Design review of a minibinder against 6-carboxy-5,6,7,8-tetrahydropterin synthase

Target, 6-carboxy-5,6,7,8-tetrahydropterin synthase: MYAVEVRDHVMIAHSLNRPVFGPARGLHGATYVVDAAFCADELDEDGLVVDIGLATTALRGILKPLDYANLDERPEFAGKITTTEFLARHIFDGLAAAAKGGDLGPAGRALARLKVTLHESHVARAWYEAAL

Starting binder, 84 residues: GEVTEEEVERLKIIREKLKKYAEKNPEKKNRINVFIYHLKDAKDKTEKEREFIREVLHAHNGFFKEVFKKALTKEQIDFVYRLF

Structure prediction before any mutation:
Amino acid sequence: MYAVEVRDHVMIAHSLNRPVFGPARGLHGATYVVDAAFCADELDEDGLVVDIGLATTALRGILKPLDYANLDERPEFAGKITTTEFLARHIFDGLAAAAKGGDLGPAGRALARLKVTLHESHVARAWYEAAL
Amino acid sequence: GEVTEEEVERLKIIREKLKKYAEKNPEKKNRINVFIYHLKDAKDKTEKEREFIREVLHAHNGFFKEVFKKALTKEQIDFVYRLF
Repeated sequence: MYAVEVRDHVMIAHSLNRPVFGPARGLHGATYVVDAAFCADELDEDGLVVDIGLATTALRGILKPLDYANLDERPEFAGKITTTEFLARHIFDGLAAAAKGGDLGPAGRALARLKVTLHESHVARAWYEAAL
Repeated sequence: GEVTEEEVERLKIIREKLKKYAEKNPEKKNRINVFIYHLKDAKDKTEKEREFIREVLHAHNGFFKEVFKKALTKEQIDFVYRLF
């Protein structure tokens, strides 16, 4: 399987309102580096998995409404626990829709798998990955 | 290293300046307030976690570069980027 990965980042505030989170139950800042990996079984006629420019633009478009936002105020997250894992799936779903919708070009429609990884620090990360 | 008590006091002054700027600039207020939570949390982070935040701040410098220039002294700006 071939892959192209692009990197971006996002800074948010949120609270995690469950007892297990202790102090993180209060409103706090969180900083993520986001890796989006696009995977294909075969290269296209131009030898590409996906156009890196289109991949970068699609990722930025999904992150932009989250960037410097308080997620507790976002209606789309009402009743959700916005863990790193949850946010990885949220971003994955946006990229999967972009691939289906043609925003990643024809090669994007042929993608076999996506993996979205959020780094909480240099030493901790969480991800969501699935076949398309 | 840990964030010292002196550095906590310097960050408090910086957060108050940013809050005042945000009140005068309501279109920027929400984004500045999110960053203020990151400054408040700095004392609770390890040096490696702060280094990670600093790298992200440098990558995202357009908006905060403008805000910092308008609200903070050069010494305070340098302090934020050094502390993280």

The site spanned the target's strand segments H9 to A13, H28 to V33 and H119 to S121, with loop residues including L27, Y68 and H122. The starting binder met it with R31, V34, Y37, H38 and D41 on helix 2, with F52, I53, V56, L57 and H60 on helix 3, and with F64 in the following loop.

Every structure and binding outcome here came from computation rather than experiment. Each candidate was made from, and compared with, the best design up to that point, called the parent.

Candidate 1. With E51→T and E55→Y together on helix 3, predicted binding suffered. Both glutamates had only grazed target H122. The candidate could not be placed reliably on the target, so no new contacts were available to explain the loss, and neither edit could be blamed alone. The starting design remained the parent.

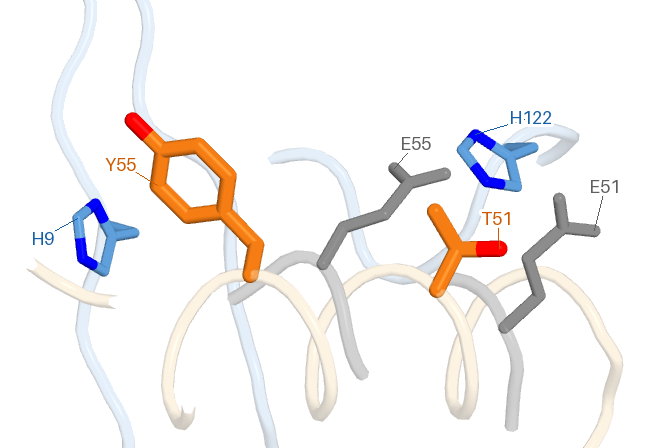
E51→T and E55→Y overlaid on the parent's pose near target H9 and H122, with old side chains in gray, new ones in orange and target residues in blue. Here and below, any dashes link polar atoms that lie close in one sampled model; only those that persist from model to model count as bonds in the text.

Candidate 2. The edit under evaluation was E49→L on helix 3, and the result was a looser predicted binder than the parent. E49 had made only marginal contact with target S121. Leucine removed a charge and may have found little to bury itself against, but the candidate's pose was too uncertain to confirm this. E49 was retained.

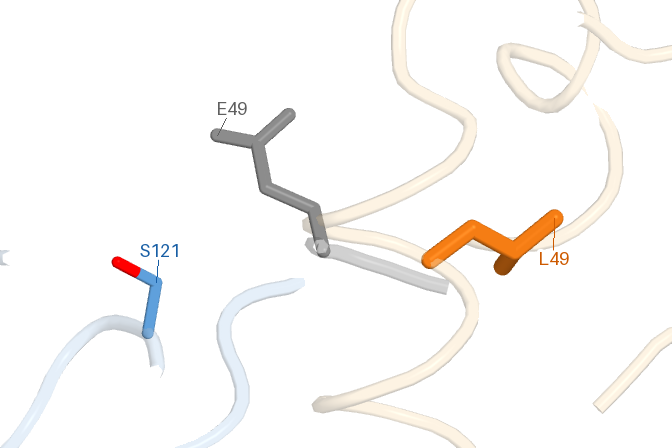
E49→L overlaid on the parent's pose, beside target S121.

Candidate 3. The model indicated that H38→Y on helix 2 and H60→V on helix 3 together weakened the interface. H38 had rested against target M11, G29 and A30, hydrogen bonding to T31 and the A30 backbone, while H60 had touched and hydrogen bonded to target H9. A longer tyrosine and a nonpolar valine might not reproduce those bonds, although no dependable pose emerged. Neither edit was kept.

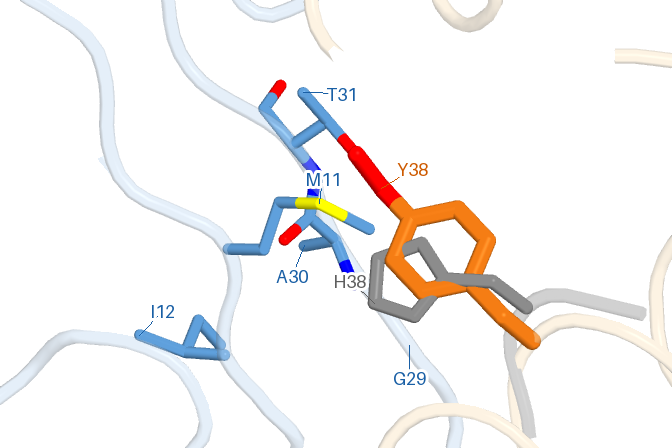
H38→Y with target M11, I12, G29, A30 and T31.

Candidate 4. In the case of F52→Y on helix 3, predicted binding declined. F52 had lain against target Y32, V33 and the stretch from H119 to H122. Tyrosine adds only a hydroxyl, which suggested that this patch accommodates a polar group poorly, though there was no trustworthy pose to check. F52 stayed.

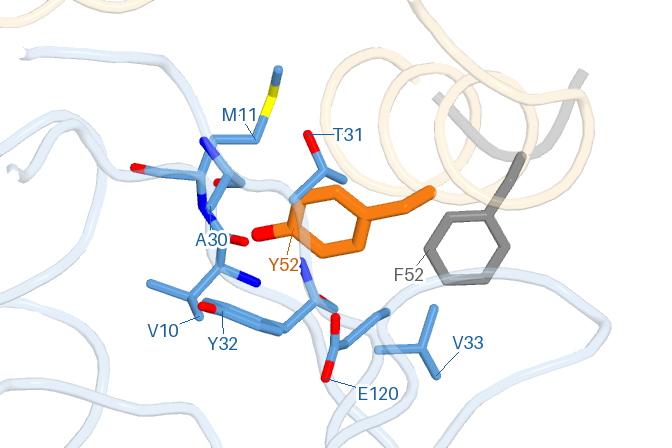
F52→Y overlaid on the parent's pose, among target V10, M11, A30 to V33 and E120.

Candidate 5. The pair evaluated was E55→F on helix 3 and F64→W in the loop, and the binder was predicted to hold about as tightly as the parent. F55 traded a glancing contact with target H122 for packing on H9, and W64 stayed on target Y68 and added a hydrogen bond to it. Binder H60 also bonded to Y68 but lost its packing on H9, and binder E49 came near the like-charged target E120. Gains and costs may have cancelled, and the parent stood.

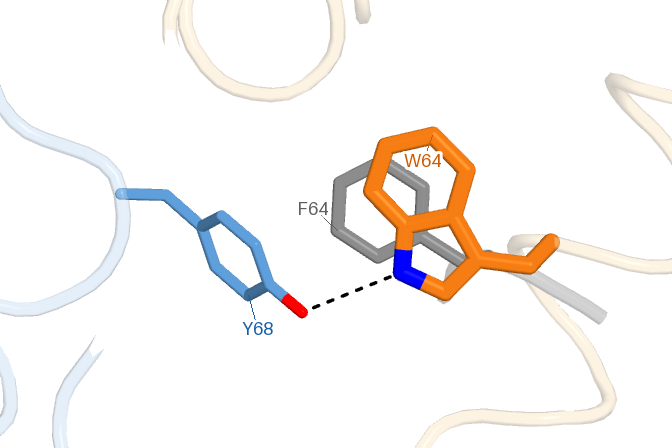
F64→W beside target Y68.

Candidate 6. According to the model, F64→P in the loop greatly strengthened the interface. Proline sat against target Y68 as phenylalanine had, so the contact changes lay elsewhere. Binder V34 gained target N70, binder F35 reached Y68, and binder H38 switched its backbone hydrogen bond from target A30 to I12. Binder F52 lost target H122, and H60 its bond to target H9. Proline restricts the backbone, and a more compact, stiffer loop may have let helix 2 settle better. This candidate became the parent.

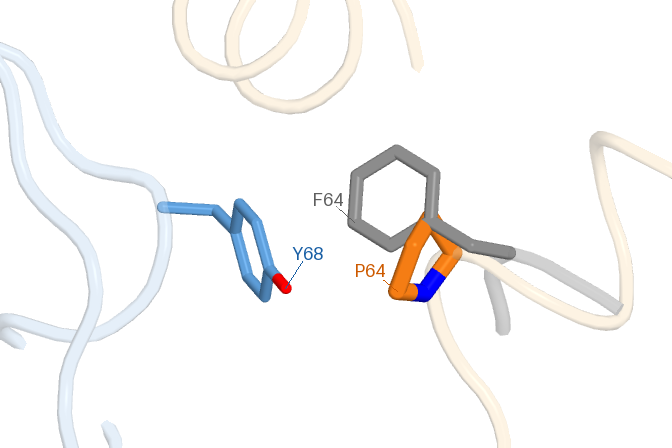
F64→P beside target Y68.

Candidate 7. For V34→I on helix 2, predicted binding worsened. Isoleucine touched the same target residues as valine, namely I12, A13, Y68, A69 and N70, while neighbouring binder F35 lost contact with target M11. The extra carbon probably crowded a space that valine already filled. V34 was retained.

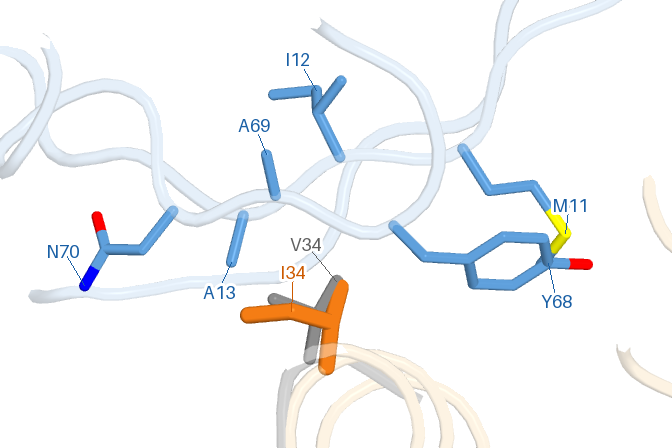
V34→I among target M11 to A13 and Y68 to N70.

Candidate 8. Evaluation of Y37→I on helix 2 gave a tighter predicted binder than the parent. Tyrosine had leaned on target L27 alone in that parent, whereas isoleucine met both L27 and H28. A compact, branched side chain appeared to fit this surface better than a long aromatic one, even though binder H38 lost its hydrogen bond to target T31. The edit was carried forward alongside P64.

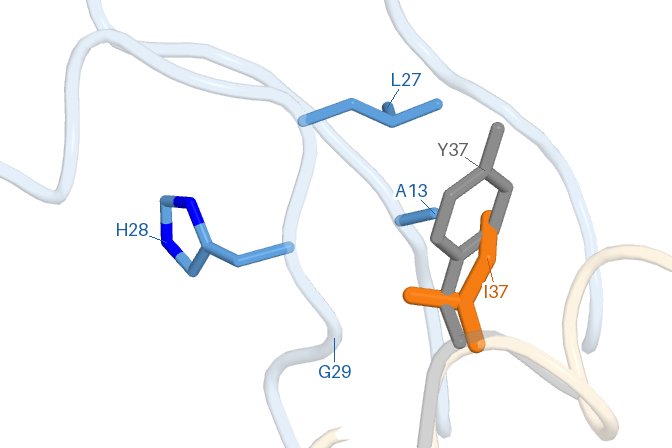
Y37→I with target A13, L27, H28 and G29.

Candidate 9. The model had F35→I on helix 2 and H60→R on helix 3 jointly strengthening the interface. I35 kept the contact with target Y68. Binder H60 had been hydrogen bonded to target R60, and the new arginine formed a salt bridge with target D67, at the price of sitting near the positive charge of target R60. Binder D41 gained packing on target H28 and binder F63 on target M11, while binder V56 left M11. The salt bridge was a plausible contributor, but neither edit was tested alone. Both passed into the new parent.

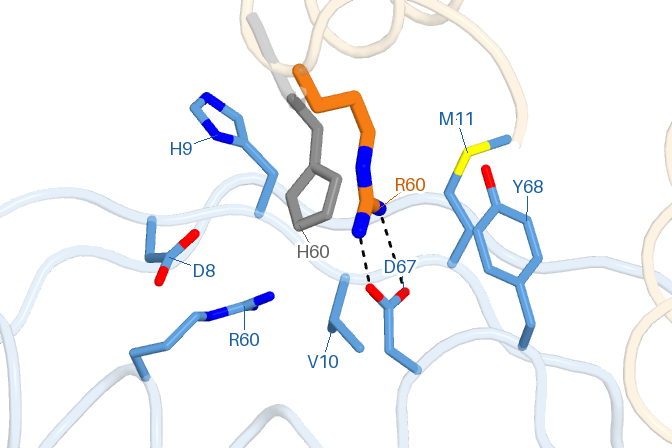
Binder H60→R with target D8 to M11, R60, D67 and Y68.

Candidate 10. With D41→M on helix 2 and P64→Q in the loop, predicted binding fell. Methionine lay against target H28 and G29 but lacked the aspartate's hydrogen bond to the G29 backbone. Q64 still touched target Y68, and binder R60 gained packing and a hydrogen bond there, but binder F63 came off target M11. The missing backbone bond, a more flexible loop or both could have been responsible. Both edits were dropped.

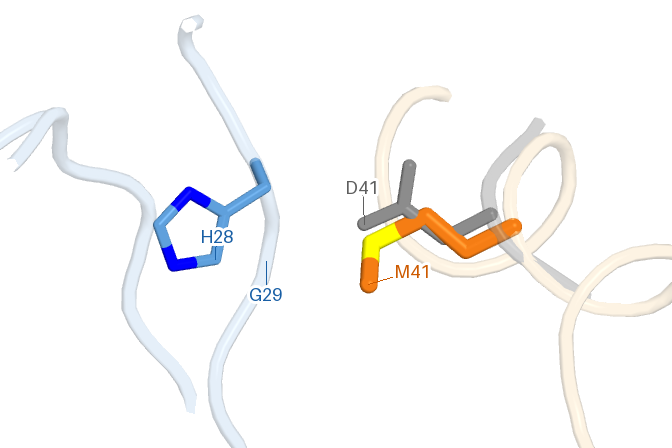
D41→M beside target H28 and G29.

Candidate 11. Next assessed was I37→V on helix 2, whose predicted binding was about level with the parent's. Valine preserved the contacts with target L27 and H28 and gave up the one that isoleucine made with A13 in this parent. That suggested a short branched side chain was enough here. The parent kept I37.

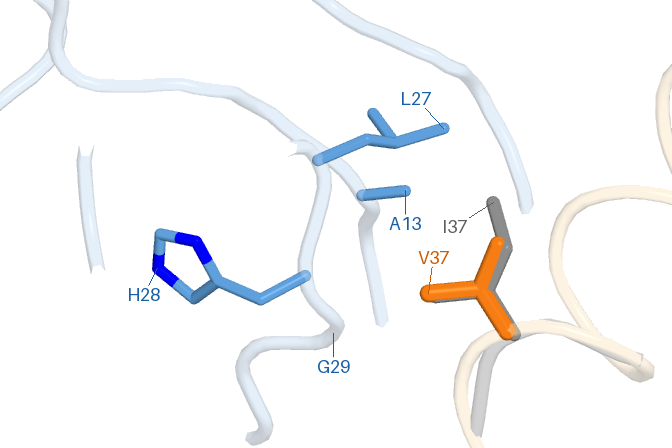
I37→V with target A13, L27, H28 and G29.

Candidate 12. In the model, R31→V on helix 2 and F52→N on helix 3 severely weakened the interface. V31 still met target Y68. F52 had covered target T31, V33 and H119 to H122, whereas asparagine packed only on T31 and hydrogen bonded to the backbones of T31, H119 and E120. Binder H38 also gained bonds to target A30 and T31, while binder V34, D41 and A59 lost some packing. New hydrogen bonds apparently could not replace the ring's broad contact, though a cost from R31→V was not excluded. The parent was unchanged.

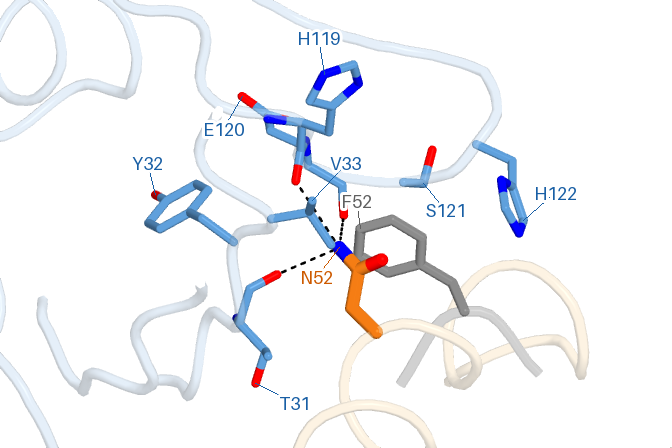
F52→N with target T31 to V33 and H119 to H122.

Candidate 13. As for F63→W in the loop, predicted binding was essentially unaffected. Tryptophan spanned target M11 and Y68 just as phenylalanine had. The position seemed to have room for a larger ring without rewarding it, and F63 stayed.

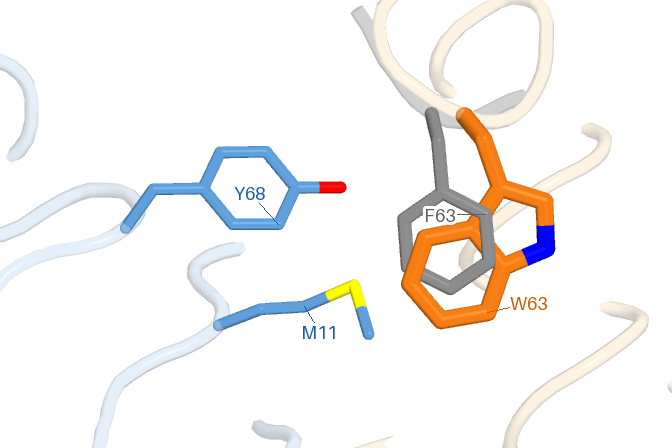
F63→W with target M11 and Y68.

Candidate 14. The edit examined was F52→A alone on helix 3, and it gave a far looser predicted binder than the parent. Alanine only brushed target T31 and no longer reached V33 or H119 to H122. Binder I53 lost T31 as well, binder V34 exchanged target N70 for M11, and binder H38 bonded to target A30 and T31 instead of I12. This isolated the removal of the ring, whose burial appeared to anchor helix 3. The edit was rejected.

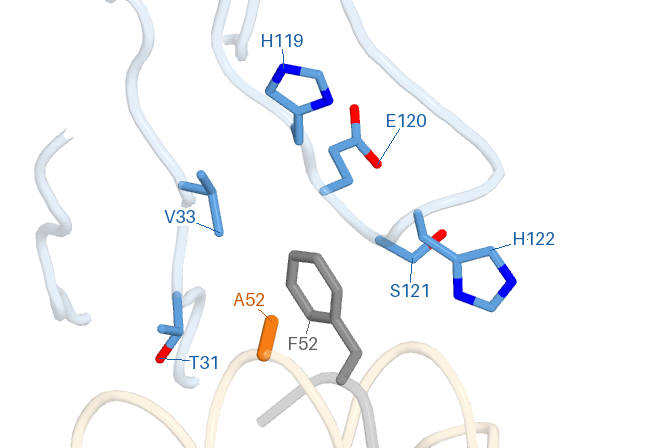
F52→A with target T31, V33 and H119 to H122.

Candidate 15. Modelling showed I53→L on helix 3 and F63→P in the loop weakening the interface sharply. Leucine maintained the contact with target T31, while proline kept target Y68 but lost M11. That loss, or a backbone constraint unsuited to position 63, was a likely cause, although the leucine's share could not be separated. Neither edit was carried forward.

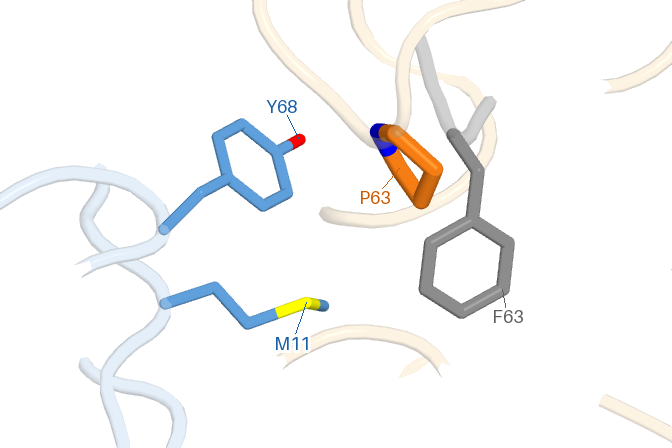
F63→P with target M11 and Y68.

Candidate 16. When F52→A on helix 3 was combined with P64→I in the loop, predicted binding suffered heavily. Alanine retained only target T31 from the ring's contacts. I64 touched target M11 as well as Y68 and made a backbone hydrogen bond to Y68. Among other shifts, binder V56 lost target T31 and binder L57 lost M11. Since F52→A had been very costly alone, it could account for this result, which the new loop contacts did not rescue. The parent stood.

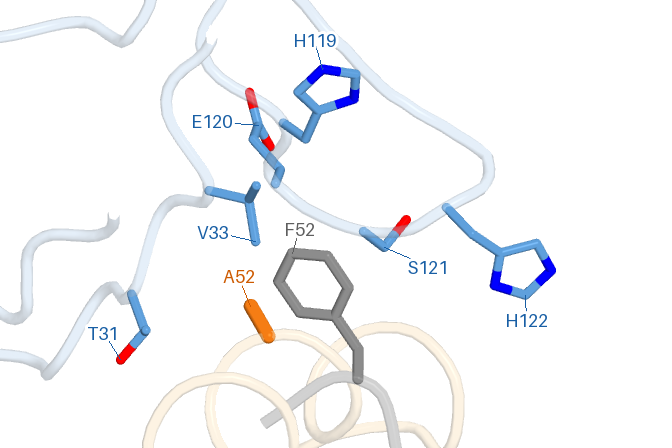
F52→A with target T31, V33, H119, E120, S121 and H122.

Candidate 17. Under evaluation was V56→N on helix 3, and the binder was expected to hold much less tightly than the parent. Asparagine touched target H9 and T31 as valine had, but binder F52 lost T31, binder A59 lost H9 and binder V34 lost target N70. Binder H38 gained a bond to the target A30 backbone. The likely penalty was burial of a polar amide with no hydrogen bond to the target in return. V56 was retained.

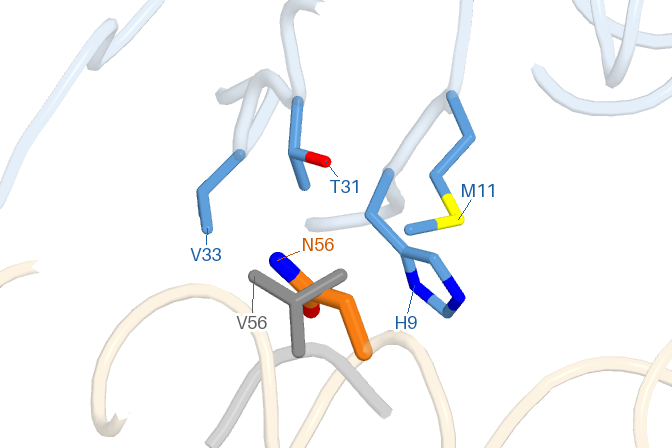
V56→N with target H9, M11, T31 and V33.

Candidate 18. The model indicated that F63→V in the loop greatly weakened the interface. Valine reached target Y68 but not M11. Binder V56 picked up M11, evidently without compensating, and binder D41 lost its packing on target H28. Alongside the tolerated tryptophan, this suggested that position 63 needed a side chain large enough to span M11 and Y68. The edit was not kept.

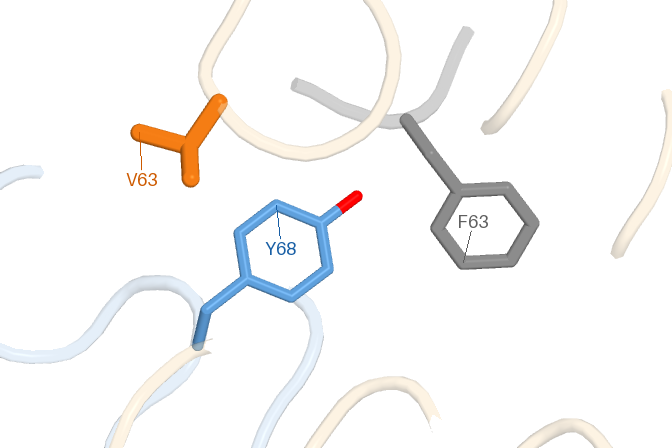
F63→V beside target Y68, with the parent overlaid on the candidate's pose.

The best design overall was candidate 9, which carried F35→I, Y37→I, H60→R and F64→P and ranked far above the start in predicted binding.

Final binder: GEVTEEEVERLKIIREKLKKYAEKNPEKKNRINVIIIHLKDAKDKTEKEREFIREVLHARNGFPKEVFKKALTKEQIDFVYRLF

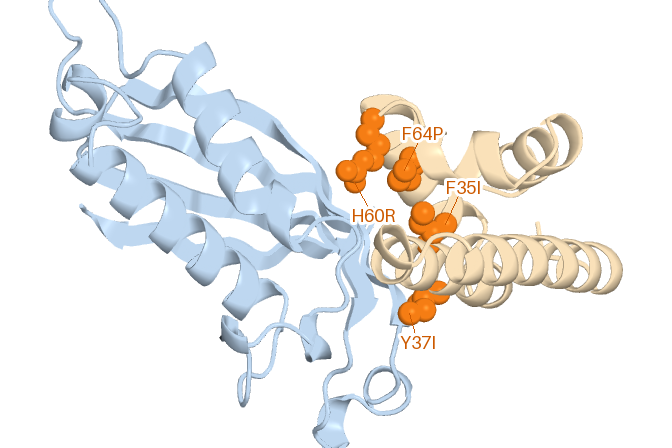
The whole final complex, with the target in pale blue, the binder in pale orange and side chains that differ from the start as orange spheres.

For this target, the predictions favored an interface carried by well-fitted nonpolar side chains, most clearly at binder positions 52, 56 and 63. Position 52 called for phenylalanine against target T31, V33 and H119 to H122. Position 56 suited valine over target H9 and T31, and position 63 needed an aromatic ring, phenylalanine or tryptophan, across target M11 and Y68. Proline was strongly favored at 64, beside target Y68.

On helix 2, the predictions preferred valine at 34, and isoleucine or valine at 37 against target L27 and H28. Binder I35 and R60 were favored as a pair, with the arginine reaching target D67. Binder H38 and D41 supplied hydrogen bonds to the target backbone and looked worth preserving, though each was changed only alongside another edit.

The predictions argued against shrinking 52 or 63, putting polar groups at 52 or 56, and enlarging 34, and they gave no support for replacing the peripheral glutamates of helix 3. Added hydrogen bonds did not make up for lost aromatic packing in the modelled interface.